Engineer: The target is a restriction endonuclease from Rufibacter tibetensis.

Target sequence: MAKRIRKKEESADPVCALCEREVGFTTLHHLVPREEGGKHGPTAPLCQPCHSTIHLTFTNKELAVLYNSIPALREAEELQKYLHWVRTKRLDKITNRRGKRK

Starting nanobody: QVQLVESGGGLVQAGGSLRLSCTASGRTSNILAMAWFRQAPGKEREFLATVRFITGKTYYMDSVKGRFTISRDKGKNTVYLQMDSLKPEDTAVYYCTAWVTRRGIESYWGQGTQVTVSS

Here is the predicted structure of the unmutated complex.
């Protein structure tokens, strides 16, 4: 006798563009923030820990001028410890970090 | 400390061209990028374009892509903005910025140069 429970159909989980983990969900990050005119520009899907961390780490102007692509974000010195750490964790959300204001 | 001096602004007819220059002086050894912003009367300051100073890699906002060209001269610590096909809505104060690394990322801003495009 097989127990049929509410099995969800398996689908590929989204992949975070910054940390490259498979995650439960992503949100779209405007590569140039909307506040700097990026409303209609390119976006990337990020997990919540990555999305929160980049906005806590960089100002909107820094994102626009210096970190307007995923490769640039991956190379940012300010993110290296975070990226090594998040790849070892099963985290969908980080709520206790603070970024610099500029 | 970095000082920025812009030049090249002025009055021009619609359809015309201007070239802005901005030279950084002072402690300039670690410039990461230079960029242009503008602010029209009654509007928020608007990012236009950036160039990475070592590689020359550029990025343009859609509002100016194809009409404006950013470039740099590393030897002179200078960034340029070539503005072609100018329109009255390009009328603004144009600001040069320089982004450097010291104990973190620091930005410096020029005082701005007026560009006025008449119809």
């Amino acid at each position: 006798m097989a127990k049929r429970i509410r099995k969800k159909e398996e689908s590929a989980d989204p992949v975070c563009a910054l940390c490259e983990r498979e995650v439960g969900f992503t949100t779209l990050h405007h590569l140039v923030p909307r506040e700097e005119g990026g409303k209609h520009g390119p976006t990337a899907p990020l997990c919540q820990p990555c999305h929160s961390t980049i906005h806590l780490t960089f100002t909107n102007k820094e994102l626009a001028v210096l970190y307007n692509s995923i490769p640039a974000l991956r190379e940012a010195e300010e993110l290296q410890k975070y990226l090594h750490w998040v790849r070892t964790k099963r985290l969908d959300k980080i709520t206790n970090r603070r970024g610099k204001r500029k | 400390q970095v000082q920025l001096v812009e030049s090249g602004g002025g009055l021009v007819q619609a359809g015309g061209s201007l070239r802005l220059s901005c030279t950084a002086s002072g402690r300039t050894s670690n410039i990461l990028a230079m960029a242009w912003f503008r602010q029209a009367p009654g509007k928020e300051r608007e990012f236009l374009a950036t160039v990475r100073f070592i590689t020359g890699k550029t990025y343009y906002m859609d509002s100016v892509k194809g009409r404006f060209t950013i470039s740099r001269d590393k030897g002179k610590n200078t960034v340029y903005l070539q503005m072609d096909s100018l329109k009255p809505e390009d009328t603004a104060v144009y600001y040069c910025t320089a982004w450097v690394t010291r104990r973190g990322i620091e930005s410096y801003w020029g005082q701005g140069t007026q560009v006025t495009v008449s119809s």

Analyst: Every structure and binding outcome here is computed, not measured.

Engineer: Numbering each chain sequentially, what does Ile105→Val do in the nanobody's CDR3?

Analyst: Predicted binding is sharply reduced. Ile105 rests against the target's Glu62, Leu66 and Tyr67, and with valine no reliable complex emerges. Losing a methyl group may loosen that fit, though this hardly explains so large a drop.

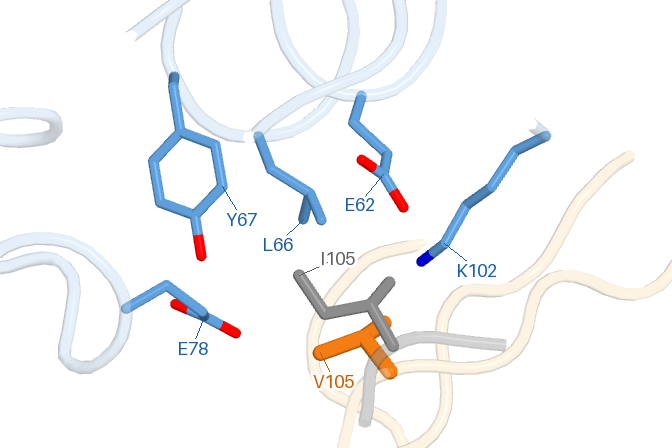
Ile105→Val overlaid on the parent's pose, with the old side chain gray, the new one orange, and target residues including Glu62, Leu66 and Tyr67 blue. Dashes in these pictures mark polar contacts in a single prediction; the text counts only contacts that most of the models share.

Engineer: What about Thr50→Ala in CDR2?

Analyst: This candidate is predicted to bind much more weakly. Thr50 lies against the target's Val65 and hydrogen-bonds to its backbone. Alanine has no hydroxyl to make that bond, which may be why its binding position is uncertain.

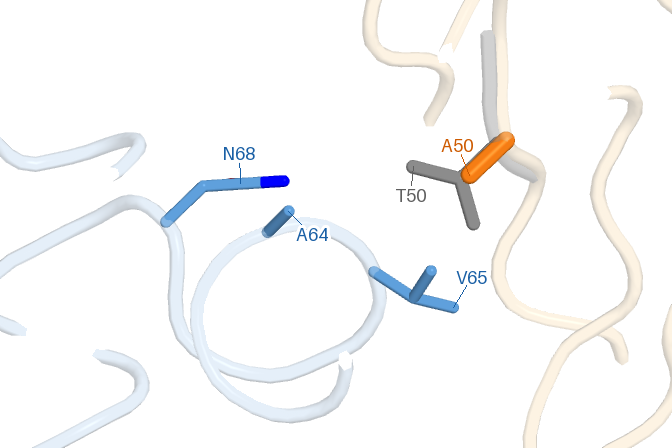
Thr50→Ala overlaid on the parent's pose, near target Ala64, Val65 and Asn68.

Engineer: And Ala33→Ile in CDR1?

Analyst: It is predicted to weaken binding greatly. Ala33 only grazes the target's Val65 and Leu66, and the isoleucine version finds no dependable placement. The gap is probably too small for a branched side chain.

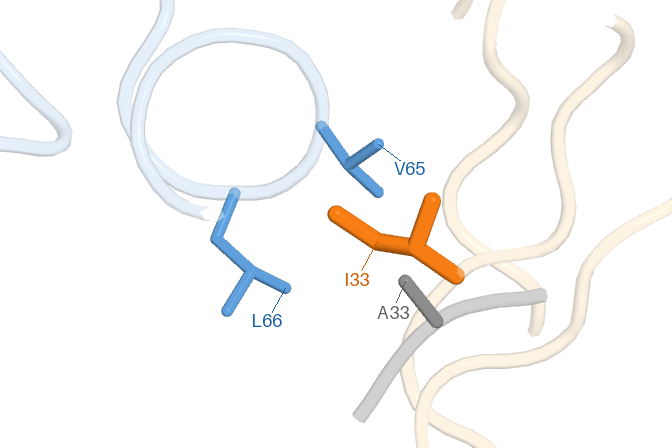
Ala33→Ile beside target Val65 and Leu66.

Engineer: How does Tyr59→Arg in CDR2 fare together with Ile105→Leu?

Analyst: Predicted binding is greatly reduced. Arg59 keeps tyrosine's contacts with the target's Val32 and Asn68 and adds a hydrogen bond to the Asn68 backbone. Leu105 still meets Glu62 and Leu66 but loses Tyr67. Either substitution could be responsible, and the extra bond does not rescue the pair.

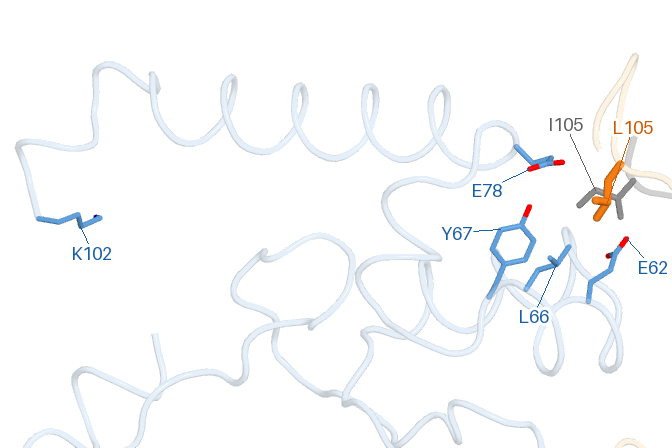
Ile105→Leu with target residues including Glu62, Leu66 and Tyr67.

Engineer: What if Ala33→Ser is paired with Tyr59→His?

Analyst: The pair is predicted to bind far more weakly, with no trustworthy arrangement on the target. Serine puts a hydroxyl near the target's nonpolar Val65 and Leu66, while histidine offers Val32 and Asn68 a smaller, more polar ring. Either might be unfavorable, but their effects cannot be separated.

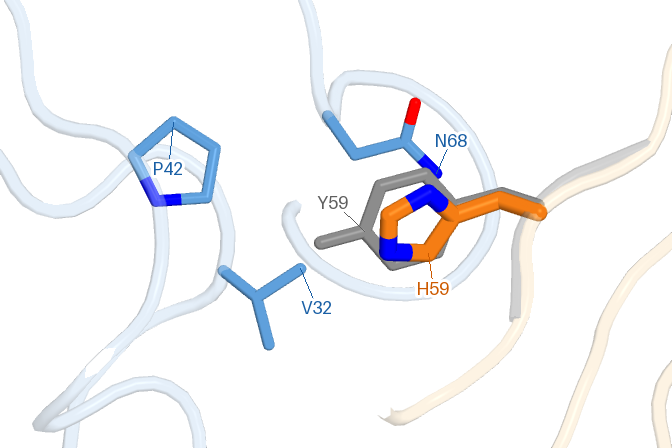
Tyr59→His overlaid on the parent's pose, near target Val32, Pro42 and Asn68.

Engineer: What does Thr50→Lys give?

Analyst: A large reduction in predicted binding, and no settled complex. Lysine can donate hydrogen bonds, but its long, charged side chain probably cannot reproduce threonine's short reach to the backbone of the target's Val65.

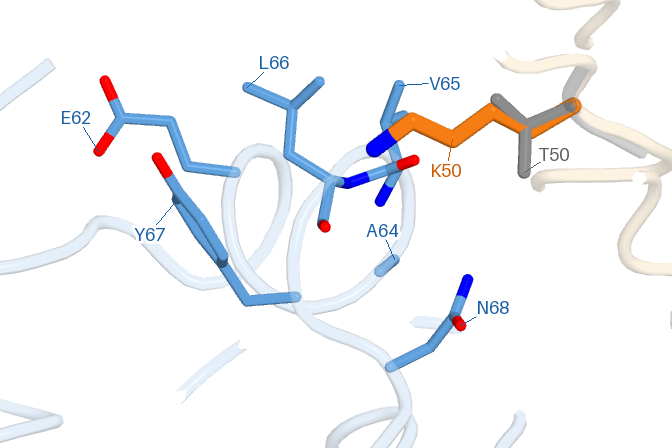
Thr50→Lys overlaid on the parent's pose, with target residues including Ala64, Val65 and Leu66.

Engineer: How about Leu32→Ile in CDR1?

Analyst: Predicted binding is essentially unchanged. Both side chains lean on the target's Leu66, and their matching size and nonpolar character seem to serve equally well. The parent keeps leucine.

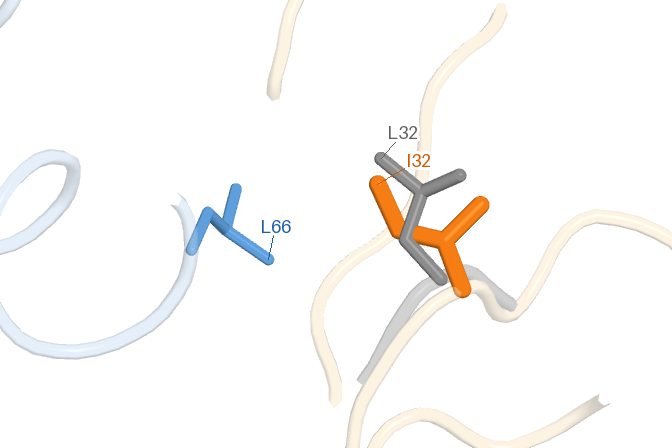
Leu32→Ile beside target Leu66.

Engineer: What happens with Trp99→Phe in CDR3?

Analyst: Predicted binding is improved, and this candidate becomes the parent. Like tryptophan, phenylalanine sits against the target's Lys61, Glu62, Val65 and Leu66, a helical patch where a ring can cover nonpolar side chains and the carbon stems of charged ones. The smaller ring may fit more comfortably, but the contacts themselves show no reason for the gain.

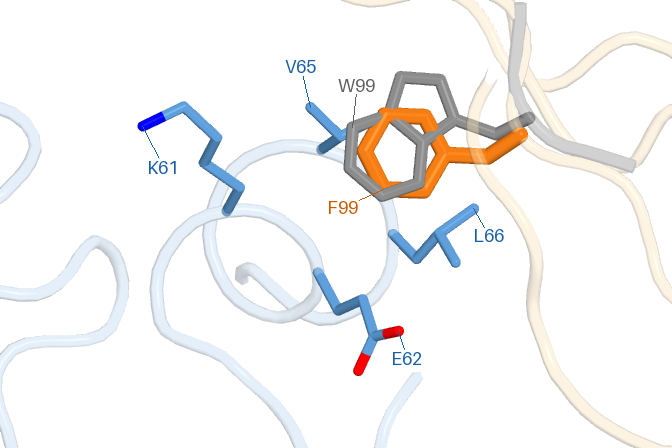
Trp99→Phe with target Lys61, Glu62, Val65 and Leu66.

Engineer: On that parent, what do Leu32→Arg and Ile105→Phe do together?

Analyst: They are predicted to weaken binding severely, leaving no credible binding position. Leu32 meets the target's Leu66, and Ile105 in this parent touches Phe58, Glu62, Leu66, Tyr67 and Glu78. A charge beside Leu66 or a bulky ring among those neighbors could each be disruptive, so neither alone takes the blame.

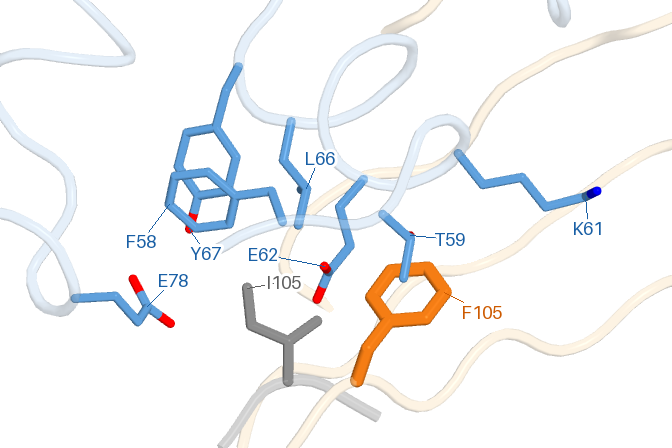
Ile105→Phe among target residues including Phe58, Glu62, Leu66 and Tyr67.

Engineer: And Arg52→Lys in CDR2?

Analyst: Predicted binding stays about the same. Lysine, like arginine, lies along the target's Leu66 and hydrogen-bonds to its backbone. A long carbon stem with a positive tip appears sufficient. Arginine stays in the parent.

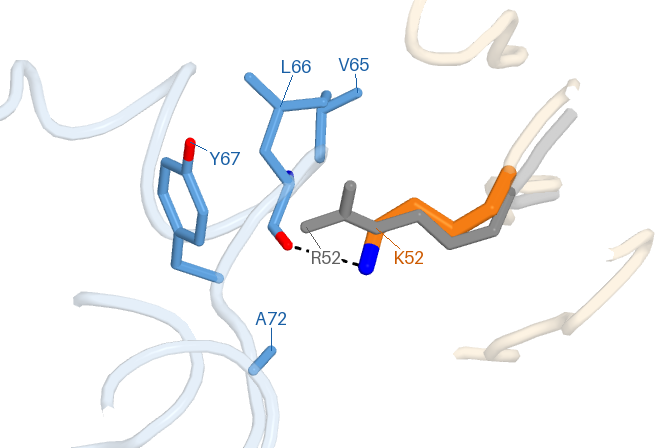
Arg52→Lys near target Val65, Leu66, Tyr67 and Ala72.

Engineer: What comes of Phe99→Gly?

Analyst: The candidate is predicted to bind much more weakly. Glycine removes the ring covering the target's Lys61, Glu62, Val65 and Leu66, and the complex becomes uncertain. A cavity and a more flexible backbone are plausible causes. Going smaller than tryptophan seems to help only while enough side chain remains to cover the patch.

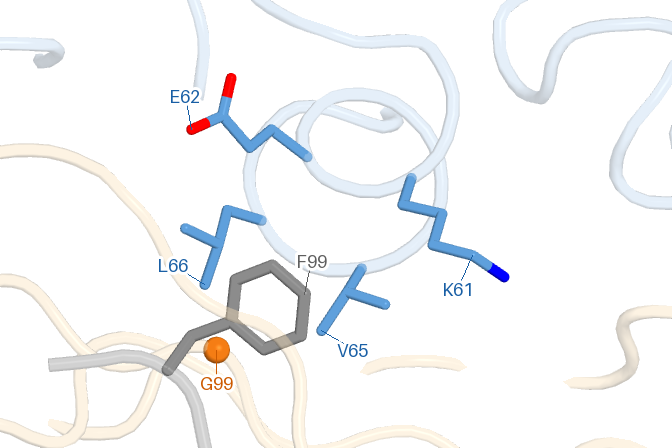
Phe99→Gly with target Lys61, Glu62, Val65 and Leu66.

Engineer: How does Arg52→Gln compare with the parent?

Analyst: Predicted binding is heavily reduced. Glutamine loses the hydrogen bond to the backbone of the target's Leu66 and only brushes that residue. It can donate hydrogen bonds, but it is shorter than arginine or lysine and neutral, so reach, charge or both probably matter.

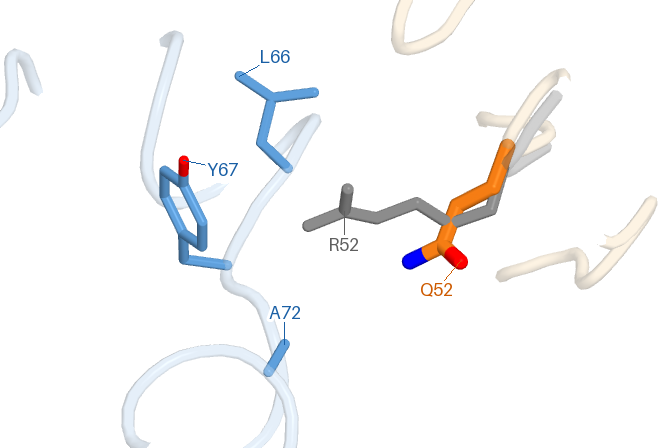
Arg52→Gln near target Leu66, Tyr67 and Ala72.

Engineer: And Arg52→Gly?

Analyst: That is also predicted to weaken binding greatly, this time without a reliable placement. Glycine supplies neither the stem that lies against the target's Leu66 nor the tip that bonds to its backbone, consistent with a need for a long, basic side chain.

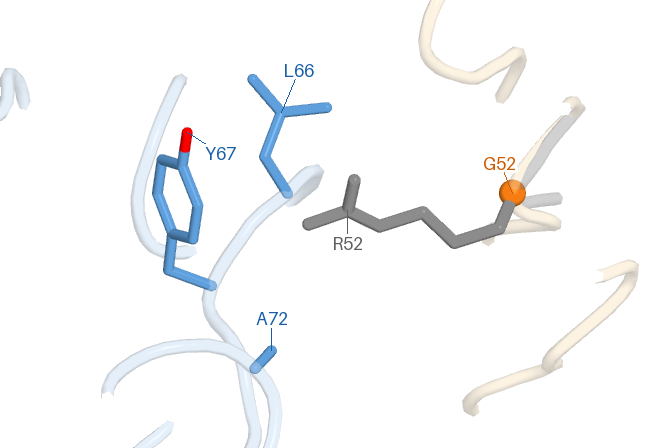
Arg52→Gly near target Leu66, Tyr67 and Ala72.

Engineer: What is the effect of Leu32→Tyr?

Analyst: Predicted binding is strongly reduced, and no convincing complex forms. Leucine and isoleucine both sit against the target's Leu66, so tyrosine's larger, hydroxyl-bearing ring is probably a poor match for a spot that suits compact aliphatic groups.

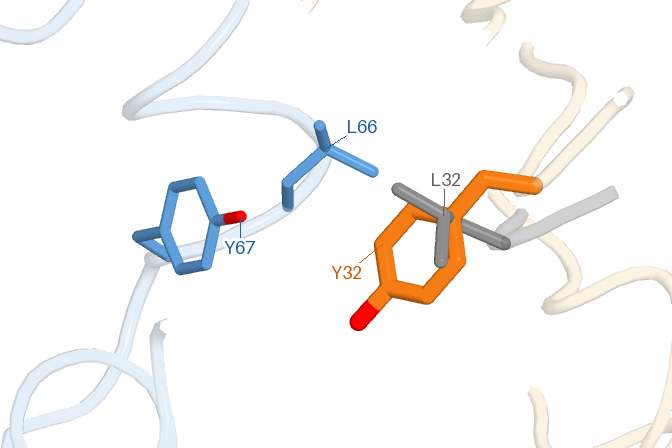
Leu32→Tyr beside target Leu66 and Tyr67.

Engineer: What about Ile31→Met in CDR1 with Tyr59→Phe?

Analyst: This candidate is predicted to bind more tightly, and both substitutions carry forward. Neither isoleucine nor methionine at 31 makes lasting contact with the target. Phe59 keeps tyrosine's contacts with the target's Val32 and Asn68, so the hydroxyl looks dispensable. The contacts do not explain the gain, and neither substitution can be credited alone.

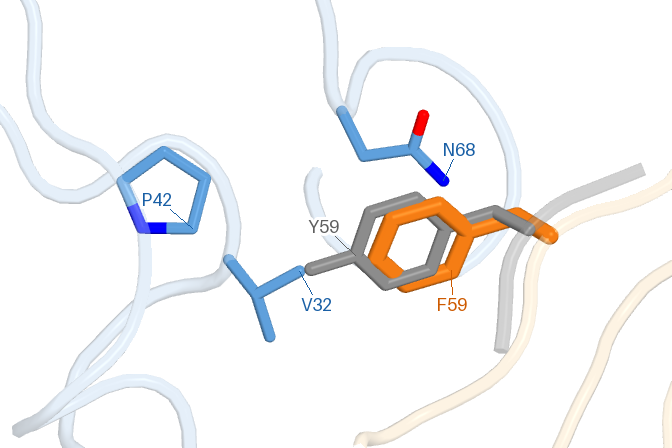
Tyr59→Phe near target Val32, Pro42 and Asn68.

Engineer: What does Thr101→Arg do in CDR3?

Analyst: It is predicted to strengthen binding, so Arg101 joins the parent. Threonine has no consistent contact with the target. Arginine hydrogen-bonds to the target's Tyr67, lies against Glu77 and forms salt bridges with Glu77 and Glu78. Its length and positive charge apparently let it engage an acidic patch that threonine leaves unused.

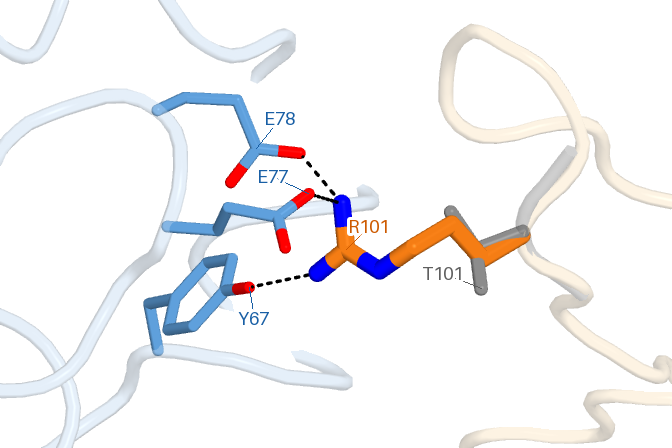
Thr101→Arg with target Tyr67, Glu77 and Glu78.

Engineer: And Ile105→Ala?

Analyst: Predicted binding is reduced. Isoleucine here nestles against the target's Phe58, Glu62 and Leu66, whereas alanine only skims Glu62, Leu66 and Glu78. The binder's Arg101 also stops resting against Glu77, so Ile105 may help position its neighbor. The drop is milder than with valine, but the parents differ, so the two cannot be compared directly.

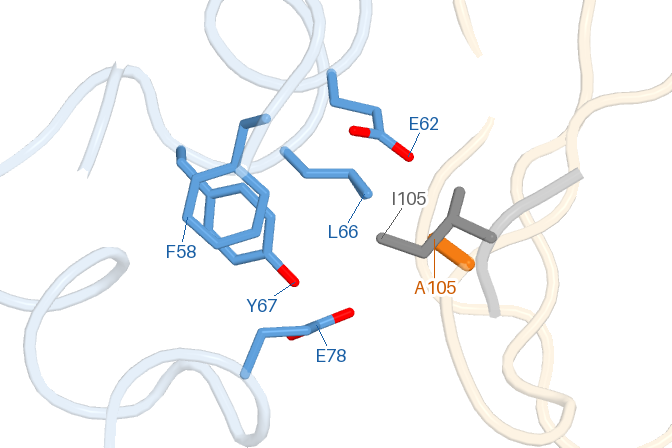
Ile105→Ala among target Phe58, Glu62, Leu66, Tyr67 and Glu78.

Engineer: How does Thr50→Phe fare?

Analyst: It is predicted to bind far more weakly, with its position on the target unresolved. The ring cannot make threonine's hydrogen bond to the backbone of the target's Val65 and probably crowds the site. Together with alanine and lysine, this suggests that both compact size and the hydroxyl matter.

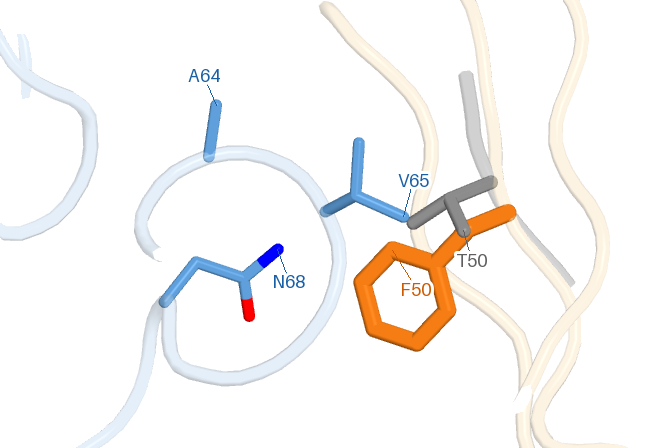
Thr50→Phe near target Ala64, Val65 and Asn68.

Engineer: Which design comes out best overall?

Analyst: The one carrying Ile31→Met, Tyr59→Phe, Trp99→Phe and Thr101→Arg. It is predicted to bind much more tightly than the starting nanobody, and its interface is modelled with confidence.

Its sequence: QVQLVESGGGLVQAGGSLRLSCTASGRTSNMLAMAWFRQAPGKEREFLATVRFITGKTFYMDSVKGRFTISRDKGKNTVYLQMDSLKPEDTAVYYCTAFVRRRGIESYWGQGTQVTVSS

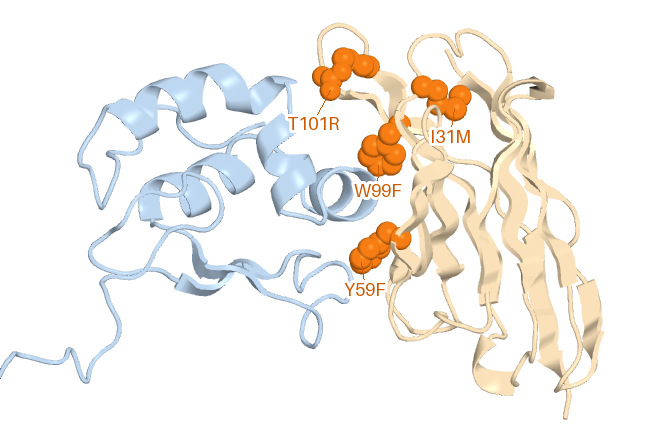
The whole final complex, with the target pale blue, the binder pale orange and the side chains that differ from the start as orange spheres.

Engineer: What does this target want from a binder?

Analyst: The predictions favor close, largely nonpolar cover over the target's helical Lys61, Glu62, Ala64, Val65 and Leu66. On the binder, that means an aromatic ring at 99, with phenylalanine preferred to tryptophan, leucine or isoleucine at 32, isoleucine at 105 and little bulk at 33. Ala35 and the framework's Phe37, Phe47 and Trp109 complete that surface, while Met61 meets the target's Val32 and Gly37, though none of these is varied. Phe59 also covers Val32 and Asn68, but its benefit appears only alongside Met31.

For polar contacts, they favor threonine at 50 for the Val65 backbone, arginine or lysine at 52 for the Leu66 backbone, and arginine at 101 for Tyr67, Glu77 and Glu78. They disfavor enlarging 33 to isoleucine or 32 to tyrosine, removing the ring at 99, shortening 105, giving 52 a shorter neutral side chain, and exchanging Thr50 for a residue without its compact shape and hydroxyl.